# Side-chain requirements of a minibinder against 8-oxo-dGTP diphosphatase

The target was the 8-oxo-dGTP diphosphatase of a Rhodospirillaceae bacterium: MNARGDILDCVTFLLVDGDRFLVERRRLDKVVDPGAVSIPGGHLEPGESVEDALHRELAEELGLTTTEPQYFCTLLNPSEELRRLHYYALHNWSGEMQNNEAEELLWLPLDDLQGLDLAVDHVAIGEYLRVVKSF

The starting design was a 93-residue minibinder: MIIYEREADGRFRIRMMVGDFAFSIHREDGGLFAAFSPKDNPNYDKIMEIAAELLKELAEVEKNEDLDEDELFEEFIEIMLSHFERLKKILEE

Co-folded model of the target and the binder:
């Protein structure tokens, strides 16, 4: 990557229910990673804080709200633009889950990531286990 | 503290811990990733600059198809160590 200063910020929310976490199958008409099974999230809008983006994207994609999001890591994913992924874990939420944007919503086990397609999400689950679940 | 973990398939992870701050480089099938927490460090911008430089340097090393697996790992370690003193100094400020 050359000397460009632009960073593409994204928020990613890891909903955890017991020993499972929520993933989505991305729609096939997506430009990035069509059809991939990944942890849901979205881009920040210009001037938007990470926490505001978290609440907005959670409502837009899943129809949910939360009061106790737990940040657990930031990941840098290099590409033509450096992508900065802000990961939050949610252990509780309000509302009835909807699927407003994905091809499919699925629950995967935290101890078996075979169904999780993106390497960046594998790193994120490892960090979640280290930061949130480790003794 | 520095932790090195290397898999037989070429994946690896190098993590530096200073207090409650962690910074790591992960080599996975899908590429190289830097990870860090927590987000509220007063030197966040400096940490980001170092992380971006490091990722760029490591990506250049990966382009060298003449390196075998052990040589690649050793180059990664050398580059990582050259940046660790900068990161440690920033985190201890």
């Amino acid at each position: 990557m050359n000397a460009r200063g632009d960073i593409l910020d994204c928020v990613t929310f890891l909903l955890v229910d017991g020993d499972r976490f929520l993933v989505e199958r991305r729609r096939l008409d997506k430009v990035v990673d069509p059809g991939a099974v990944s942890i849901p999230g979205g881009h920040l809008e210009p001037g938007e804080s990470v926490e505001d983006a978290l609440h907005r994207e959670l409502a837009e994609e899943l129809g949910l709200t939360t009061t106790e999001p737990q940040y657990f890591c930031t990941l840098l994913n290099p590409s033509e633009e450096l992508r900065r992924l802000h990961y939050y874990a949610l252990h509780n939420w309000s509302g009835e889950m909807q699927n407003n944007e994905a091809e499919e919503l699925l629950w995967l086990p935290l101890d078996d990531l075979q169904g999780l397609d993106l390497a960046v999400d594998h790193v994120a689950i490892g960090e979640y286990l280290r930061v949130v679940k480790s003794f | 503290m520095i932790i090195y973990e290397r898999e037989a398939d070429g994946r690896f992870r190098i993590r530096m811990m200073v207090g409650d701050f962690a910074f790591s480089i992960h080599r996975e099938d899908g590429g190289l990733f830097a990870a860090f927490s927590p987000k509220d460090n007063p030197n966040y911008d400096k940490i980001m600059e170092i992380a971006a430089e490091l990722l760029k340097e490591l990506a250049e090393v990966e382009k060298n198809e003449d390196l075998d697996e052990d040589e690649l790992f050793e180059e990664f370690i050398e580059i990582m160590l050259s940046h660790f003193e900068r990161l440690k100094k920033i985190l201890e400020e």

The site comprised a target strand, Tyr71 to Pro78, with neighbouring strand residues, and a helical face bearing Ala119, Val120, Val123, Glu127 and Arg130. The binder's fourth strand paired with the target strand, the backbones of its Ala34 and Phe36 hydrogen-bonding to Leu76 and Thr74 respectively. All structures and effects on binding described here were computed, and none was measured. Each trial modified the baseline, meaning the best design up to that point, and was judged against it.

## The paired strand and its flanks

The first trial changed alanine 34 to serine, proline 38 to glycine and methionine 48 to glutamine, and the predicted verdict for binding was severe impairment. Ala34 and, from the binder's first helix, Met48 had both rested against target Leu76, with Met48 also reaching Arg84, while the loop residue Pro38 had grazed target Tyr71. The variant could not be placed reliably. Added polarity around Leu76 or a looser loop might have been responsible, but the effects were inseparable.

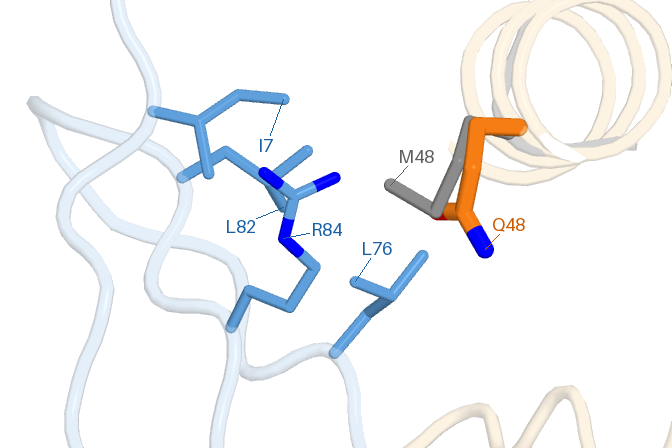
Methionine 48 to glutamine, overlaid on the baseline pose near target Ile7, Leu76, Leu82 and Arg84, with the old side chain gray, the new one orange and target residues blue. The close-ups each come from a single predicted structure, whose polar contacts are dashed; only those that persist from model to model count as bonds in the text.

There was reason to expect that arginine 15 to isoleucine, in the binder's second strand, would make binding much weaker. Arg15 had formed a salt bridge with target Glu127 and lain against Arg130 despite their like charges. Isoleucine kept no stable contact, and binder Ala35 and Ser37 lost their packing against target Leu75 and Cys73. The long, charged side chain probably helped seat this edge of the binder.

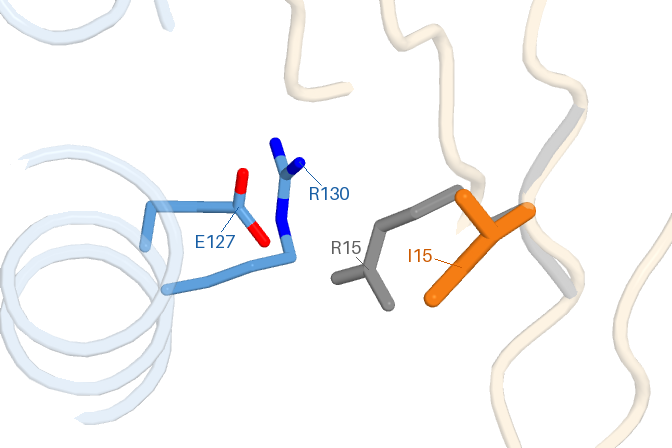
Arginine 15 to isoleucine, with target Glu127 and Arg130.

As for lysine 39 to leucine with lysine 56 to methionine, modelled binding suffered greatly. Lys39, in a binder loop, had leaned on target Tyr71 and hydrogen-bonded to Tyr88, whereas the helical Lys56 had no consistent partner. No credible complex emerged. Leucine's inability to make that hydrogen bond offered one explanation, although neither substitution was tested alone.

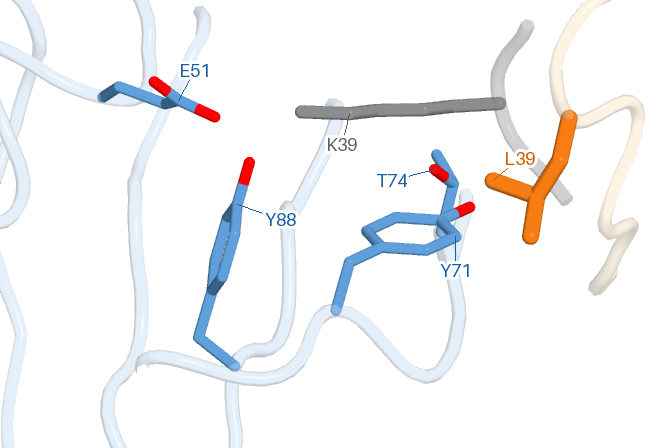
Lysine 39 to leucine, overlaid on the baseline pose near target Glu51, Tyr71, Thr74 and Tyr88.

When isoleucine 3 to lysine, phenylalanine 33 to isoleucine and alanine 52 to isoleucine were introduced, the computed verdict was improvement, and all three entered the baseline. On the fourth strand, Ile33 retained phenylalanine's contacts with target Ala119, Val120 and Val123 while exchanging Asn77 for Leu75, which binder Ala35 ceased to touch. In the helix, Ile52 packed against target Leu82, which alanine had scarcely reached. Binder Glu28 gained contact with Ala119, and position 3 remained outside the interface. Better hydrophobic fit was a plausible cause, though no single substitution could be credited.

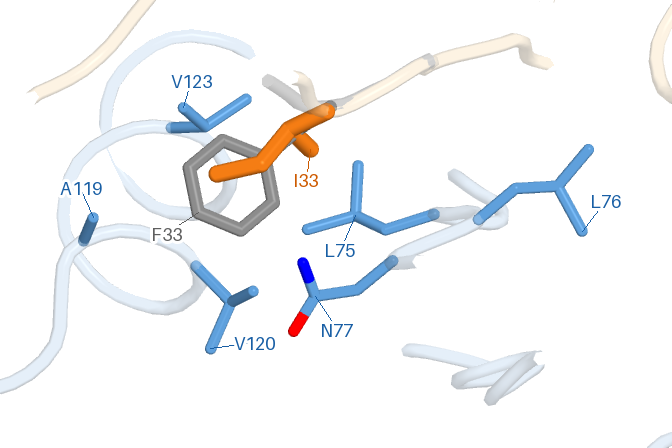
Phenylalanine 33 to isoleucine, with target Leu75, Leu76, Asn77, Ala119, Val120 and Val123.

Alanine 34 to lysine was expected to make binding far weaker. Alanine had combined backbone pairing with packing against target Leu76, and the lysine variant found no dependable pose. A charge was presumably costly beside that hydrophobic side chain.

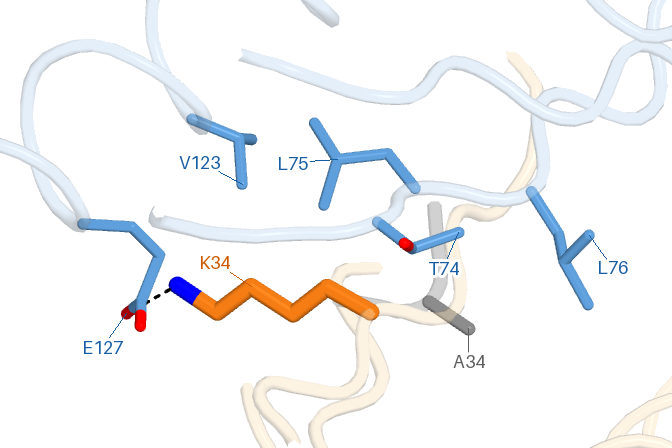
Alanine 34 to lysine, with target Thr74, Leu75, Leu76, Val123 and Glu127.

On the matter of phenylalanine 36 to proline, predicted binding suffered heavily. Phe36 had touched target Thr74 and Leu76 and paired with the Thr74 backbone; with proline, the binder's position became uncertain. Proline lacks an amide hydrogen and constrains the backbone, so it probably disrupted the strand pairing.

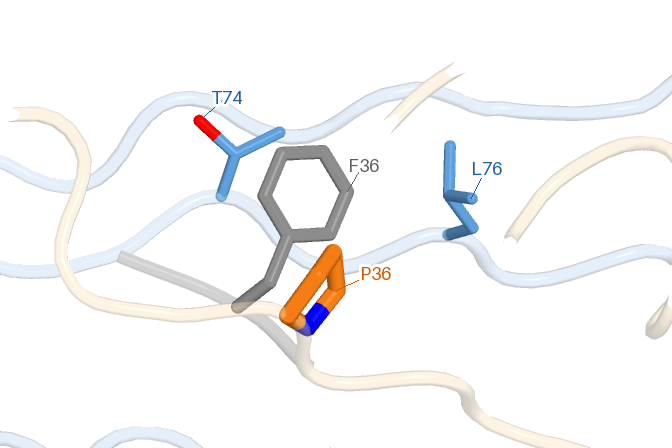
Phenylalanine 36 to proline, with target Thr74 and Leu76.

## The loop and helix at the rim

With methionine 17 to glutamine and glutamate 28 to isoleucine, the predicted verdict was impairment. In the binder's second strand, Gln17 lost methionine's marginal contact with target Arg130. In the loop, Ile28 touched target Ala119 but no longer Val123. Either loss could have contributed.

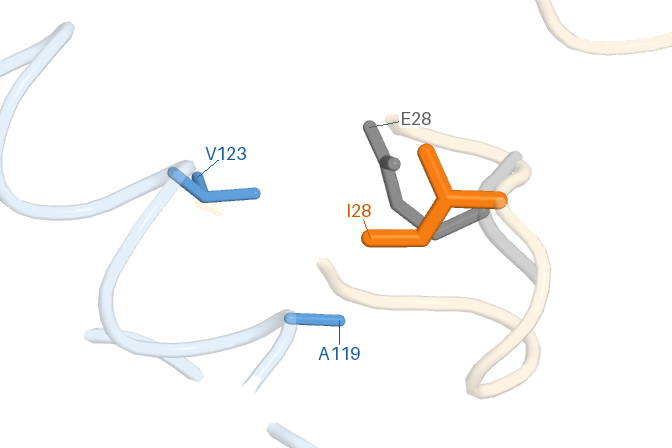
Glutamate 28 to isoleucine, with target Ala119 and Val123.

There was reason to expect stronger binding from lysine 56 to leucine, which was carried forward. In the current baseline, Lys56 had lain against target Arg4, bringing like charges together. Leucine made no persistent target contact, but nearby binder Ile52 gained packing against Leu76. Relief of repulsion was a reasonable inference; methionine would have removed the same charge earlier, but in a different baseline and alongside the loss of Lys39.

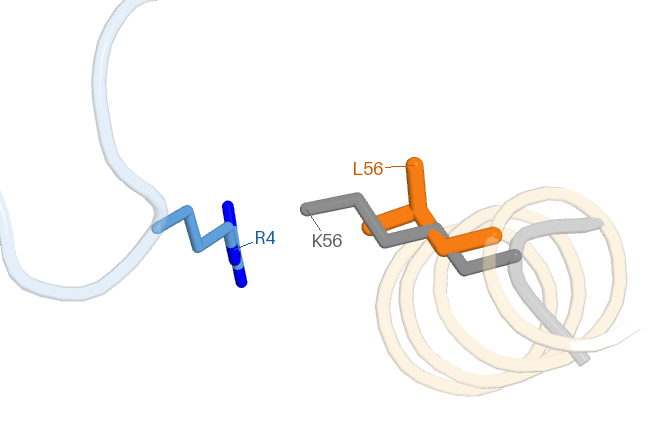
Lysine 56 to leucine, with target Arg4.

In the case of glutamate 28 to histidine, computed binding suffered. Both side chains rested on target Ala119. Elsewhere, binder Ala35 regained target Leu75 while Ile52 lost Leu76, an exchange that did not clearly explain the decline.

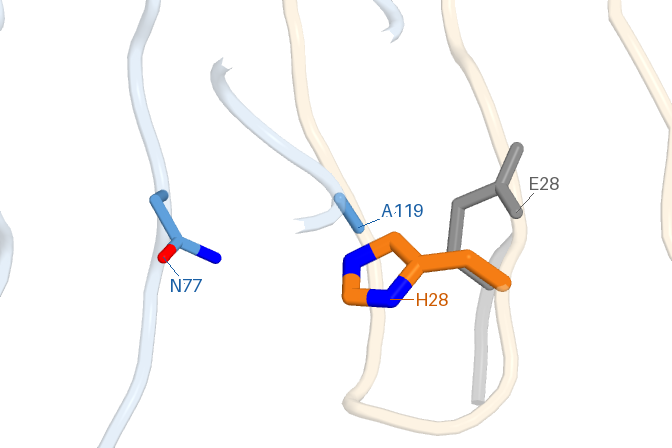
Glutamate 28 to histidine, with target Asn77 and Ala119.

When glutamate 28 to tyrosine, leucine 32 to isoleucine and proline 38 to phenylalanine were combined, the prediction was essentially no change, and the baseline stood. Tyr28 reached target Val123 as well as Ala119, and Phe38 made a backbone hydrogen bond to Tyr71, which proline had only brushed. However, position 32, on the fourth strand, lost its backbone hydrogen bond to target Asn77, and Ile52 again left Leu76. Gains and losses may have cancelled.

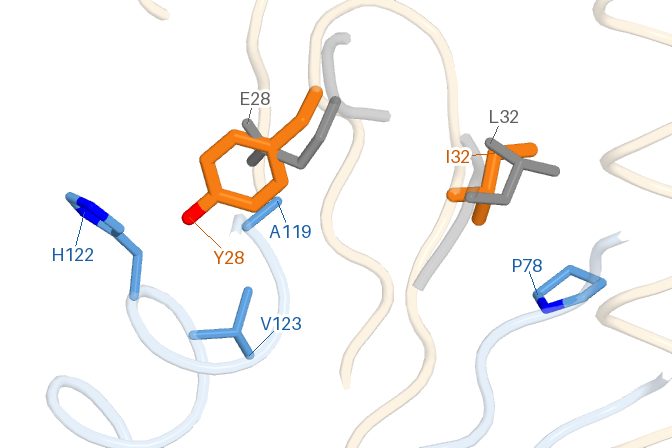
Leucine 32 to isoleucine and glutamate 28 to tyrosine, with target Pro78, Ala119, His122 and Val123.

## The two faces of the fourth strand

Alanine 34 to leucine was expected to make binding neither appreciably stronger nor weaker, and the baseline was kept. Leucine preserved both pairing and packing with target Leu76. Binder Asp20 gained a backbone hydrogen bond to target Arg130 and Pro38 settled against Tyr71, while Lys39 lost Tyr71 and both Phe36 and Ile52 lost Leu76. Position 34 apparently tolerated nonpolar bulk, perhaps at its neighbours' expense.

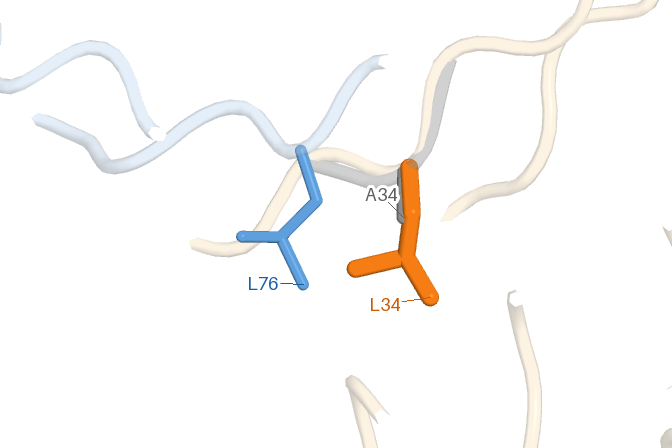
Alanine 34 to leucine, with target Leu76.

On the matter of isoleucine 33 to leucine with lysine 39 to leucine, modelled binding suffered. Leu33 kept target Ala119 and Val120 and picked up Asn77, but surrendered Leu75 and Val123; Leu39 only skimmed Tyr71. New backbone hydrogen bonds from binder Asp20 and Ser37 to target Arg130, and packing of Ala35 against Leu75, evidently did not compensate. Poorer fit at either substituted position could have been the cause.

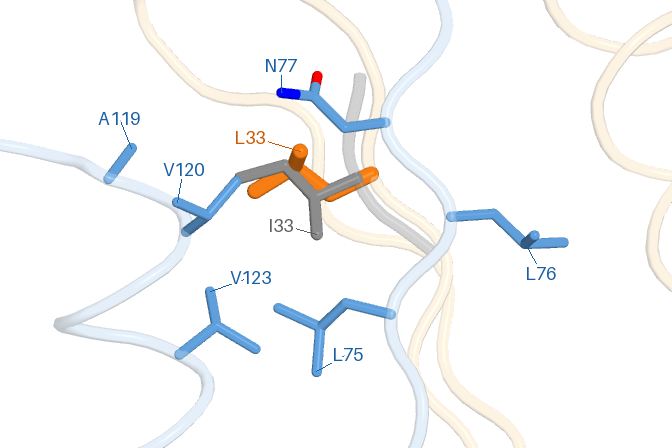
Isoleucine 33 to leucine, with target Leu75, Leu76, Asn77, Ala119, Val120 and Val123.

When alanine 34 to glutamine was introduced, the computed verdict was impairment. Glutamine maintained pairing and packing with target Leu76, while binder Ile52 lost its contact there. Since leucine had incurred that same loss without penalty, polarity seemed the likelier problem, consistent with the lysine result.

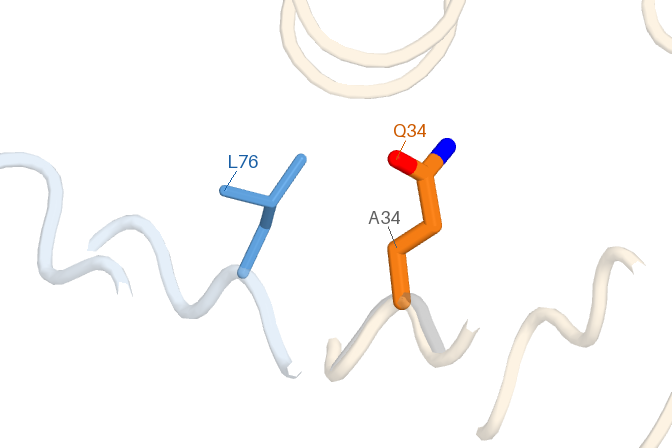
Alanine 34 to glutamine, with target Leu76.

There was reason to expect that phenylalanine 36 to valine would strengthen binding, and it joined the baseline. Valine kept the backbone pairing with target Thr74 and restored a backbone hydrogen bond to Tyr71 seen in the starting design. The ring's packing against Thr74 and Leu76 disappeared, as did binder Met48's contact with Arg84. Valine's preference for strand geometry may have mattered more than the lost surface.

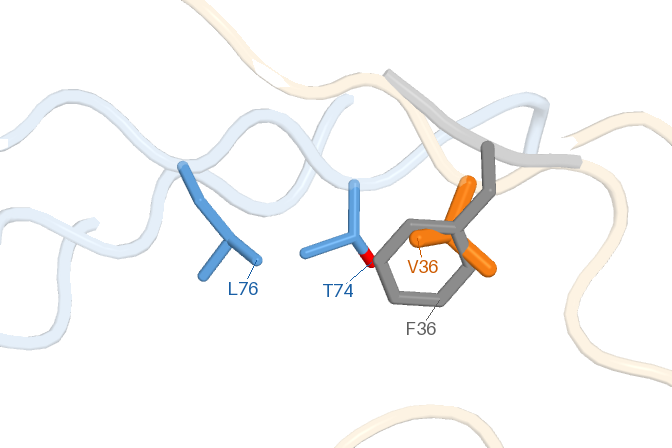
Phenylalanine 36 to valine, with target Thr74 and Leu76.

As for alanine 34 to leucine with leucine 55 to isoleucine, predicted binding improved, and both were retained. Position 34 still paired with and touched target Leu76, and helical position 55 still covered Leu76 and Pro78. Binder Lys39 recovered its hydrogen bond to target Tyr88, while Ser37 lost one to Glu127. These contacts did not settle the cause. Leu34 had been neutral while Phe36 was present, so the gain could have come from Ile55, from extra room beside Val36, or from both.

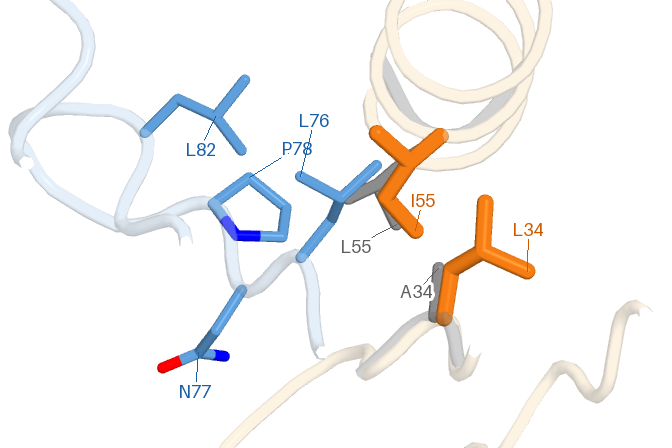
Leucine 55 to isoleucine and alanine 34 to leucine, with target Leu76, Asn77, Pro78 and Leu82.

With alanine 35 to serine and serine 37 to valine, the predicted verdict was impairment. Ser35 added a hydrogen bond to its packing against target Glu127, whereas Val37 stayed against Cys73 but forfeited serine's hydrogen bond to Arg130. The new bond may not have repaid that loss or the cost of desolvating a hydroxyl.

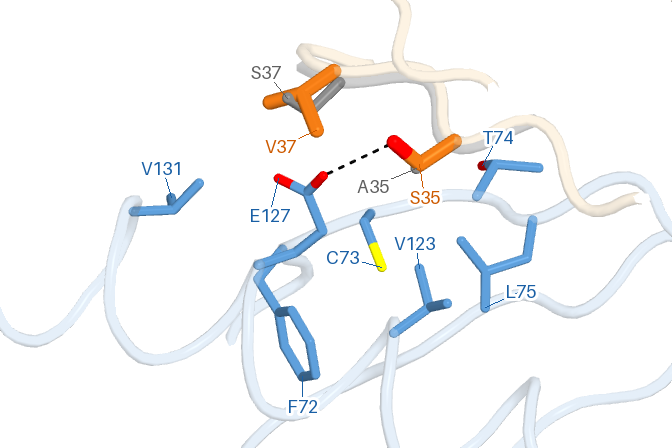
Serine 37 to valine and alanine 35 to serine, with target Phe72, Cys73, Thr74, Leu75, Val123, Glu127 and Val131.

## The interface as a whole

The best design carried Lys3, Ile33, Leu34, Val36, Ile52, Ile55 and Leu56. Its interface was modelled with confidence, and it was predicted to bind far better than the starting design: MIKYEREADGRFRIRMMVGDFAFSIHREDGGLILAVSPKDNPNYDKIMEIAIELILELAEVEKNEDLDEDELFEEFIEIMLSHFERLKKILEE

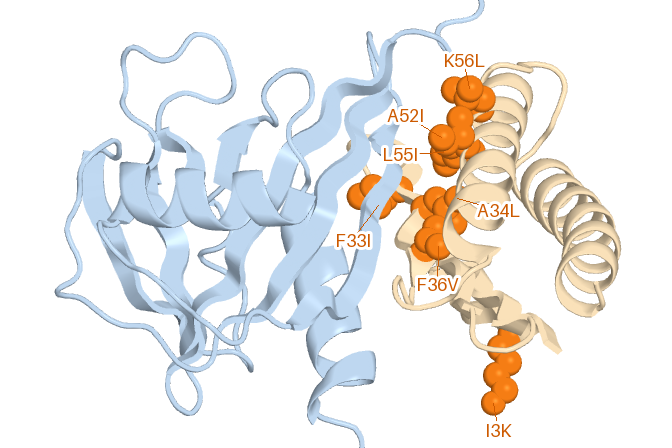
The final complex, with the target pale blue, the binder pale orange and side chains differing from the start as orange spheres.

The predictions favored an intact binder strand paired with target Thr74 and Leu76, with valine preferred to phenylalanine at position 36. Along it, they favored isoleucine at 33, between target Leu75 and the helical face, and nonpolar alanine or leucine at 34. In the preferred binder helix, hydrophobic Met48, Ile52 and Ile55 surrounded target Leu76, and position 56 was uncharged.

At the margins, the predictions favored keeping binder Glu28 and Arg15, although the latter's salt bridge was absent from the final model. Combined substitutions gave more tentative support to a small Ala35 and to hydrogen-bonding Ser37 and Lys39, facing target Arg130 and Tyr88 respectively. The clearest predicted liabilities were proline at 36, lysine or glutamine at 34, isoleucine at 15, histidine at 28 and a positive charge beside target Arg4.